# Fitting a nanobody to a helical surface of a Listeria MmcQ/YjbR protein

How does a binder grip a surface on which oily and charged groups lie side by side? Hydrocarbon is favorable to bury, but a polar group stripped of water needs a new partner, and helices leave few backbone groups free for hydrogen bonding. This is the problem posed by our target, an MmcQ/YjbR family DNA-binding protein from Listeria, whose largely helical site mixes leucine and isoleucine with glutamate, lysine and histidine.

Target sequence: MNKYPAIHKAALQLKGTKHDYKAEWAADRYFVGKKMFAILGTNKEGRNILTVKVEPSQGEILRIENPAIIPGYHMNKSHWVSVLLDEEQNEEFLAKLLAHSYEQVLQKLPKYRREEIGDM

Starting nanobody sequence: DVQLVESGGGLVQPGGSLRLSCAASGFTFSNYAMGWFRQAPGKEREFIGAISRSGDRTYYADSEQGRFTISRDNSKNTLYLQMNSLRPEDTAVYYCAKLGFVKTPRGYLSIKLYWGQGTLVTVSS

Predicted starting complex, target first:
């Protein structure tokens, strides 16, 4: 069981989401159309983080708005941000970030893949 | 409705200065961080910098070298960009922006950047 059941539930409520656990990272991963949109794990210092995809311009403003949001851990820093979960615990805000990342990934899938998910 | 209106652009010689303004309406300006972006012809929109809601923290893109200063006046609902030592490569349309959340067609809430119409800065002899 992961430490954040509300995050897990919010991610799985997004239509077509698949989950796995990558033991090498000690991380829960969430996919739509075989593409990852969120990672729930820890950084090098052992802090719990939720890592999600954003557009670069959104990430720049998000990080100055919210100090809990830092450049994405082990990911392309211009397209990913990490949320320090001990500093940001608002479940509604986290669910919005999950949904946003999901939409970013979904809209880049080939049309046939989006139709298989049923969001067309 | 959120409205962002940039002004203060124009033609300026290399080495000159320009101060851009962004008038905000349709939201509580003092509750939001704001960003400045620019787009040169044929290029993607480029981040310049951002300022916190109170104005106490600013961040500038690594490519910026201290020539630009972002400030805000929350009593006037206005964001500013002071540009000094302008170069021809600064020629672009300049935009201010804020984050918001919108409902997607699937019914989820997602992030959207709200942009102004832009103001053209031309740096040329």

All structures and binding outcomes here are computed, and none has been measured. Numbering runs sequentially along each chain and follows no antibody scheme.

The 125-residue nanobody meets one target stretch, from Ser57 to Glu65, with its framework and all three binding loops (CDRs). CDR3 also reaches the target helix around His100. Each variant is made from, and compared with, the best design so far, called the reference.

## 1. Tyr108Ile

The Tyr108Ile variant is predicted to form a far weaker complex than the reference, here the starting design. In CDR3, Tyr108 lies against the target's Leu14 and Tyr102 and hydrogen-bonds to the backbone of its Lys15. With isoleucine, no reliable binding arrangement emerges. A branched aliphatic group probably cannot replace the reach and polar tip of tyrosine, which stays.

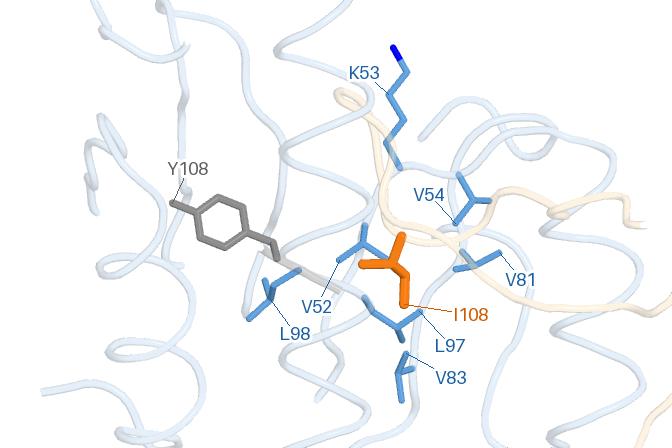
Tyr108Ile laid onto the reference pose, with the old side chain gray, the new one orange and target residues, including Val54, Leu97 and Leu98, blue. These views use one predicted model apiece and draw its polar contacts as dashes; the discussion ignores those that don't recur across predictions.

## 2. Ala33Tyr

The Ala33Tyr variant's affinity is estimated to be far lower than that of the reference. Ala33, in CDR1, rests its methyl group against the target's Glu65. The variant cannot be placed with confidence, so its contacts are unknown, but a bulky ring may simply not fit where the chains approach so closely. Alanine is kept.

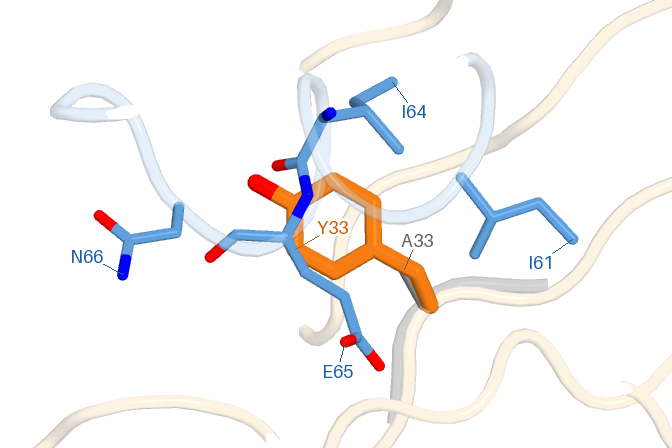
Ala33Tyr superimposed on the reference pose, with target residues Ile61, Ile64, Glu65 and Asn66.

## 3. Tyr108Phe

Tyr108Phe is expected to make the nanobody bind worse. Phenylalanine still touches the target's Leu14 and now meets its Ala99, but loses the contact with target Tyr102 and the hydrogen bond to the target's Lys15 backbone.

Only a hydroxyl has been removed, which suggests that this group helps anchor the ring. The penalty is milder than with isoleucine, so the ring probably contributes too. Tyr108 remains.

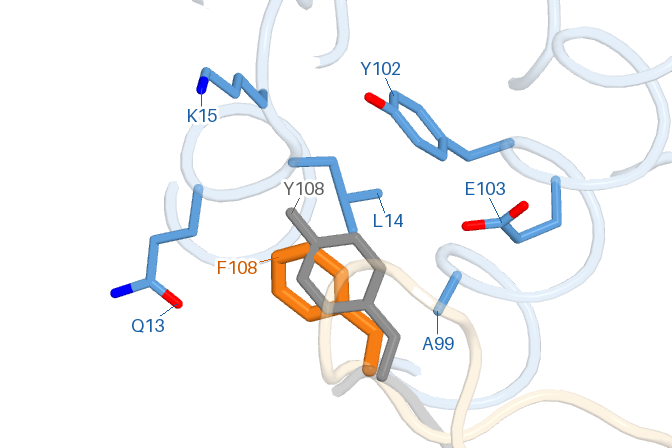
Tyr108Phe among target residues Leu14, Lys15, Ala99 and Tyr102.

## 4. Arg57Trp

The binder is changed by Arg57Trp, and the predicted result is a large impairment of binding. Arg57, in CDR2, lies along the target's Ile64 and hydrogen-bonds to its backbone. The tryptophan variant yields no trustworthy pose. Arginine carries hydrogen-bond donors on a flexible arm, and a rigid indole is probably less able to reach a backbone carbonyl. The edit is dropped.

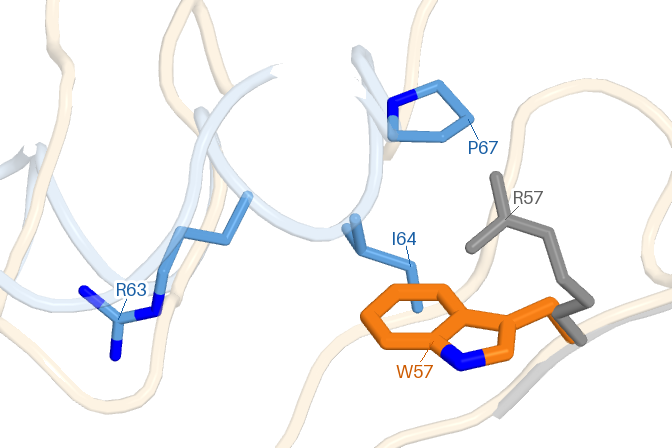
Arg57Trp laid onto the reference pose, near target residues Arg63, Ile64 and Pro67.

## 5. Ser110Asp

According to the prediction, the Ser110Asp variant binds far worse than the reference. Ser110 of CDR3 touches the target's His100 and hydrogen-bonds to it. Aspartate can pair with histidine in principle, yet this variant has no dependable pose. Its extra bulk may be unwelcome, as may a negative charge near the target's Glu103. The reference stands.

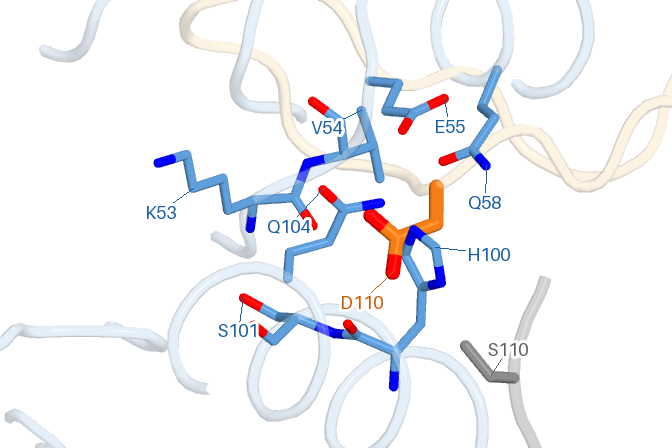
Ser110Asp overlaid on the reference pose, with target residues including Gln58, His100 and Gln104.

## 6. Ile111Ser/Leu113Thr

Versus the reference, Ile111Ser/Leu113Thr is modelled as binding far worse. Both original CDR3 residues contact the target's Gln58, and Ile111 also meets its His100 through packing and a backbone hydrogen bond. The variant's placement is uncertain. Smaller, polar side chains plausibly remove useful hydrophobic cover, although the effects of the two edits cannot be separated. Neither is kept.

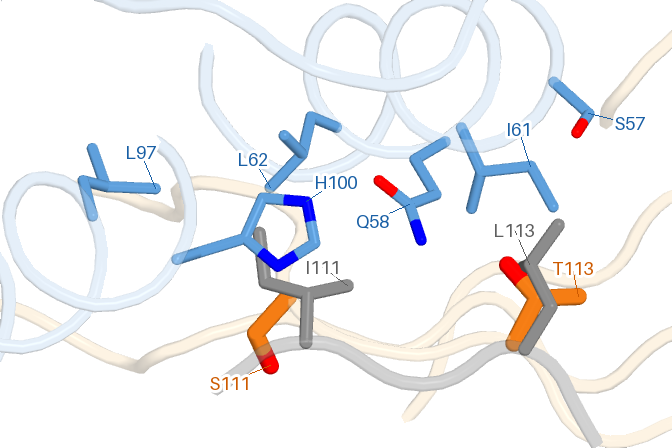
Ile111Ser/Leu113Thr laid onto the reference pose, with target residues Gln58, Ile61, Leu62 and His100.

## 7. Arg53Ser

The complex with the Arg53Ser variant is predicted to be tighter than that with the reference. Arg53, in CDR2, only grazes the target's Glu65, whereas serine engages it through side-chain and backbone hydrogen bonds. The binder's framework residue Phe47 also gains contact with target Ile61.

Opposite charges do not guarantee a salt bridge. Here a short hydroxyl seems better placed to meet the glutamate than a long cationic arm. This variant becomes the reference.

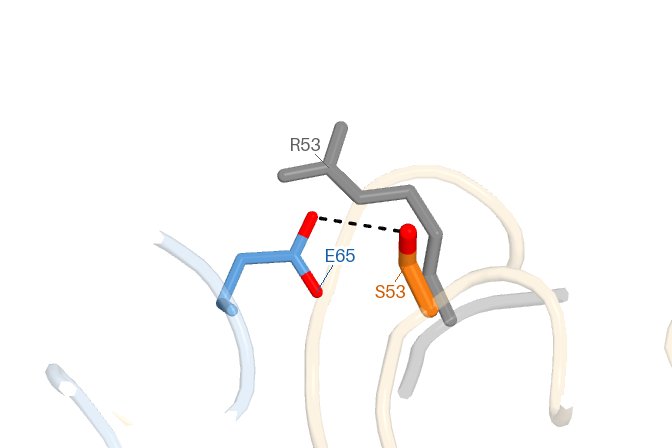
Arg53Ser beside the target's Glu65.

## 8. Ile111Leu

The Ile111Leu variant's affinity is estimated to be higher than that of the reference. In the current reference, Ile111 contacts only the target's His100. Leucine touches both His100 and Gln58 of the target and makes a backbone hydrogen bond to the histidine. Nearby, the binder's Leu109 gains a main-chain hydrogen bond with that histidine's backbone.

The side chains are isomers, so moving the branch point probably lets the loop settle better. Contacts explain this only partly, since isoleucine has the same ones as leucine in the starting design. Leu111 is carried forward.

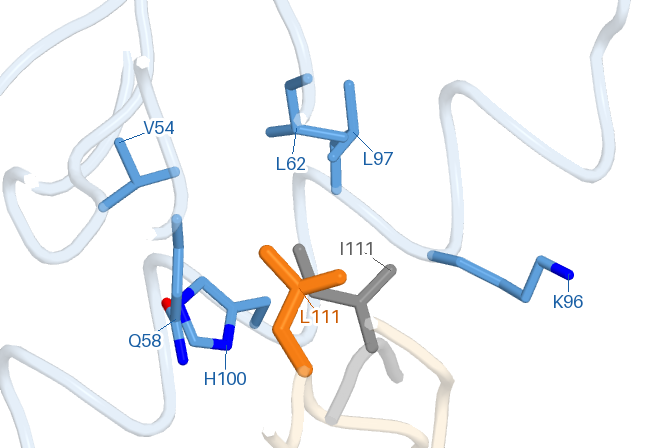
Ile111Leu among target residues Gln58, Leu62, Leu97 and His100.

## 9. Tyr59Asn/Arg106Val

Tyr59Asn/Arg106Val is expected to make the nanobody bind worse. In CDR2, Tyr59 rests against the target's Glu60, and asparagine trades that packing for a hydrogen bond. In CDR3, Arg106 forms a salt bridge with target Glu103 and touches target Leu106, while valine scarcely reaches the glutamate.

Elsewhere, the binder's Thr104 loses its hydrogen bond to target Glu103, and its Phe47 leaves target Ser57 and Ile61. New contacts from binder Phe37 to target Ile61 and from binder Ala50 to target Ile64 apparently do not compensate. Either edit could be responsible, and both are dropped.

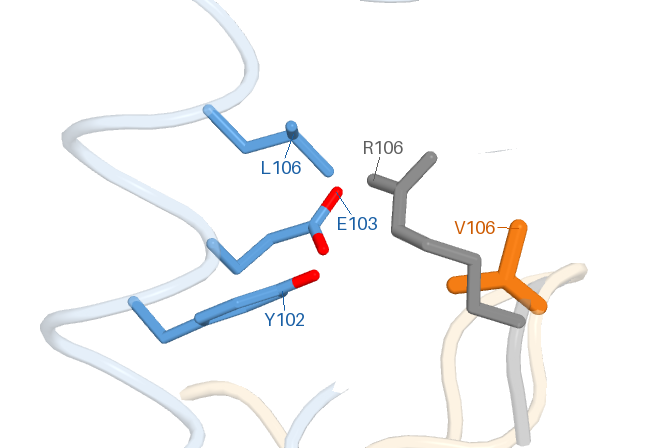
Arg106Val with target residues Tyr102, Glu103 and Leu106.

## 10. Ala33Glu

The edit Ala33Glu brings a large impairment of computed binding. Where alanine touches the target's Glu65, glutamate presses against its Ile61 and Ile64 and puts a second negative charge close to Glu65. The binder also loses the contact of its Ser52 with target Ile64 and the main-chain bond of its Leu109 with target His100.

Repulsion is a likely contributor, but neutral tyrosine also fares badly here, so limited room may be the common cause. Ala33 stays.

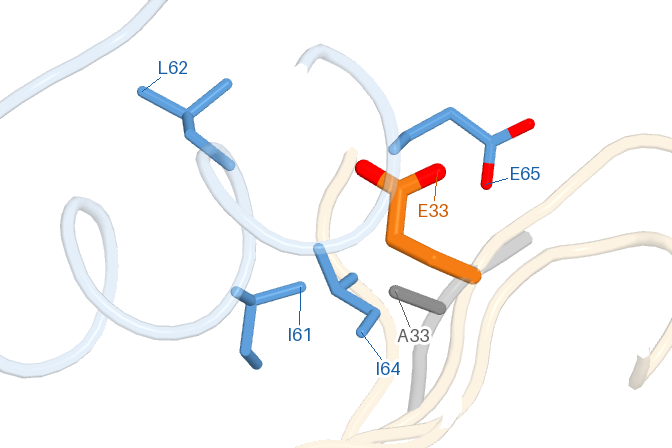
Ala33Glu with target residues Ile61, Leu62, Ile64 and Glu65.

## 11. Ser110Asn

According to the prediction, the Ser110Asn variant binds far worse than the reference. Serine hydrogen-bonds to the target's His100, while the asparagine variant finds no convincing arrangement. Asparagine is about the size of aspartate but neutral, so their shared outcome points toward bulk or shape more than charge. The edit is discarded.

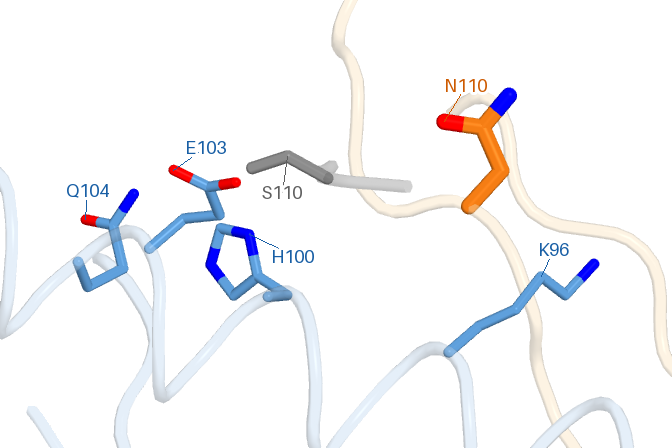
Ser110Asn superimposed on the reference pose, with target residues Lys96, His100, Glu103 and Gln104.

## 12. Leu109Pro/Ser110Ala

Versus the reference, Leu109Pro/Ser110Ala is predicted to bind better. Proline keeps leucine's contact with the target's Lys96 and its main-chain bond with target His100, and adds packing against target Ala99. Alanine gives up serine's hydrogen bond and merely brushes the histidine. The binder's Tyr108 gains contact with target Glu103.

Proline restricts the backbone and may hold CDR3 in a suitable shape, although neither edit can be credited alone. The serine hydroxyl is dispensable in this pairing, consistent with smallness being what matters at binder position 110. Both edits enter the reference.

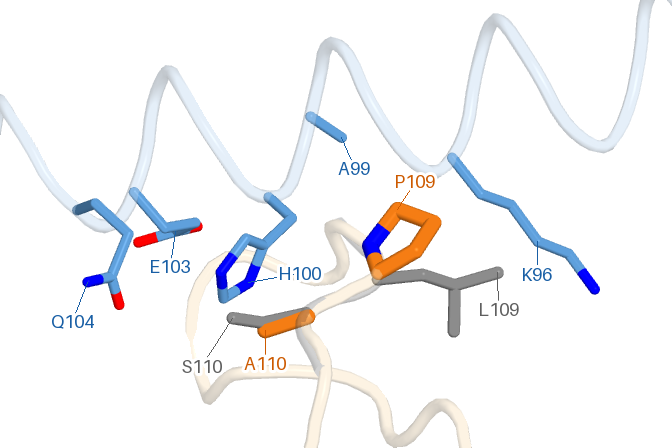
Leu109Pro/Ser110Ala with target residues Lys96, Ala99, His100 and Glu103.

## 13. Arg57Trp

Made on the present reference, Arg57Trp gives a complex modelled as less tight. Arginine here hydrogen-bonds to the target backbone at Ile64 and Glu65. Tryptophan preserves the packing against that isoleucine but loses these bonds, and the binder's Phe47 loses contact with target Ile61.

The penalty is smaller than in variant 4, but its direction is the same, supporting the inference that packing alone cannot replace arginine's polar contacts. Arg57 is retained.

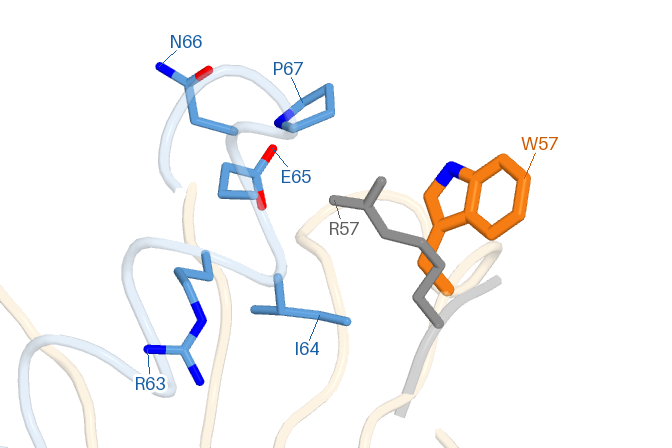
Arg57Trp beside the target stretch from Arg63 to Pro67.

## 14. Thr104Ser

The Thr104Ser variant's affinity is estimated to be close to that of the reference. At this CDR3 position, both residues touch the target's Glu103 and hydrogen-bond to it. Serine keeps the hydroxyl and lacks only a methyl group, which appears to contribute little. The reference keeps threonine.

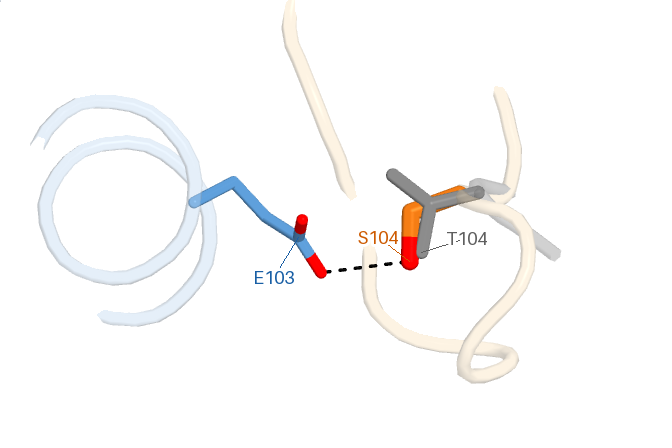
Thr104Ser next to the target's Glu103.

## 15. Ser52Lys/Leu111Lys

Ser52Lys/Leu111Lys is expected to make the nanobody bind far worse. Ser52 of CDR2 sits against the target's Ile64, and Leu111 against its Gln58 and His100. No reliable pose is obtained for the variant. Although the target has acidic residues nearby, long charged side chains are probably costly to bury at these packing positions. Neither lysine is tested alone, and neither is kept.

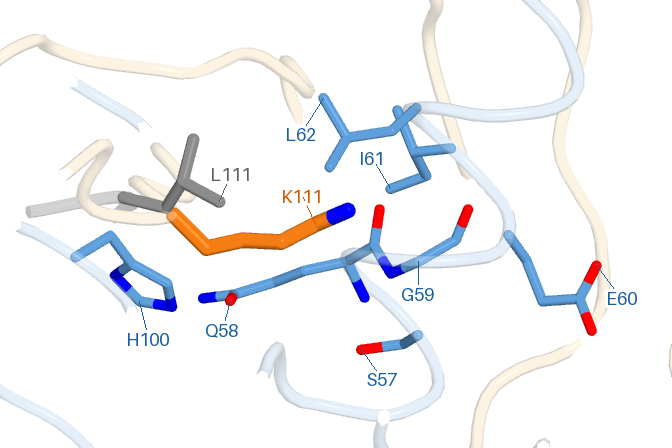
Leu111Lys laid onto the reference pose, with target residues including Gln58, Ile61, Leu62 and His100.

## 16. Arg106Asn

The binder is changed by Arg106Asn, with essentially no net effect on predicted binding. A hydrogen bond replaces the salt bridge to the target's Glu103, and the contact with its Leu106 disappears. The binder also loses Thr104's hydrogen bond and Tyr108's packing with that glutamate, along with Pro109's main-chain bond to target His100.

The contacts do not explain why these losses cost so little. The salt bridge seems inessential, so the decline in variant 9 may owe more to losing Tyr59 or to valine itself. The reference is unchanged.

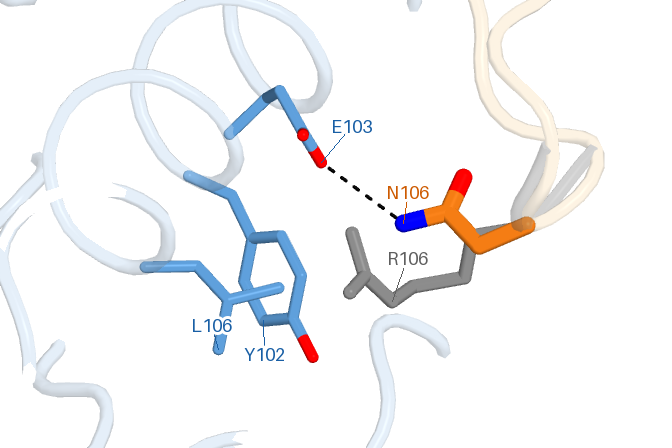
Arg106Asn with target residues Tyr102, Glu103 and Leu106.

## The resulting design and what the target favors

The best design is variant 12, which carries Arg53Ser/Leu109Pro/Ser110Ala/Ile111Leu. It is predicted to bind far better than the starting nanobody, and its interface is modelled with confidence.

Final sequence: DVQLVESGGGLVQPGGSLRLSCAASGFTFSNYAMGWFRQAPGKEREFIGAISSSGDRTYYADSEQGRFTISRDNSKNTLYLQMNSLRPEDTAVYYCAKLGFVKTPRGYPALKLYWGQGTLVTVSS

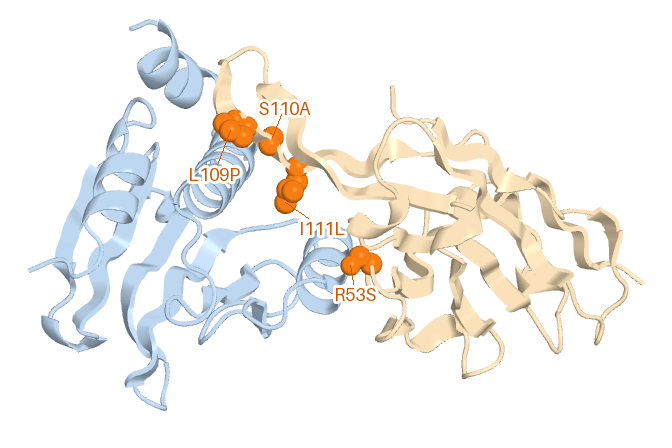
The whole final complex, with the target pale blue, the binder pale orange and side chains that differ from the start as orange spheres.

Around the target's Ile64 and Glu65, the predictions favor small binder residues and well-placed hydrogen-bond donors: alanine at 33, serine at 53, and arginine at 57 to reach the target backbone. The binder's Phe37, Phe47, Ser52, Tyr59, Leu99 and Leu113 cover the same helix, although no variant isolates their contributions.

Around the target's His100, the predictions favor a compact CDR3 segment, with proline at 109 paired with alanine at 110, followed by leucine at 111. Binder position 108 does best with tyrosine, whose ring packs while its hydroxyl reaches the target's Lys15 backbone. The positions facing target Glu103 are more tolerant, accepting threonine or serine at 104 and arginine or asparagine at 106.

The predictions argue against larger side chains at binder positions 33 and 110, against an acid beside the target's Glu65, and against giving up the bonds that binder Arg57 and Tyr108 make to the target backbone. Polar or charged residues at binder position 111 also look unfavorable, though that evidence comes only from paired edits.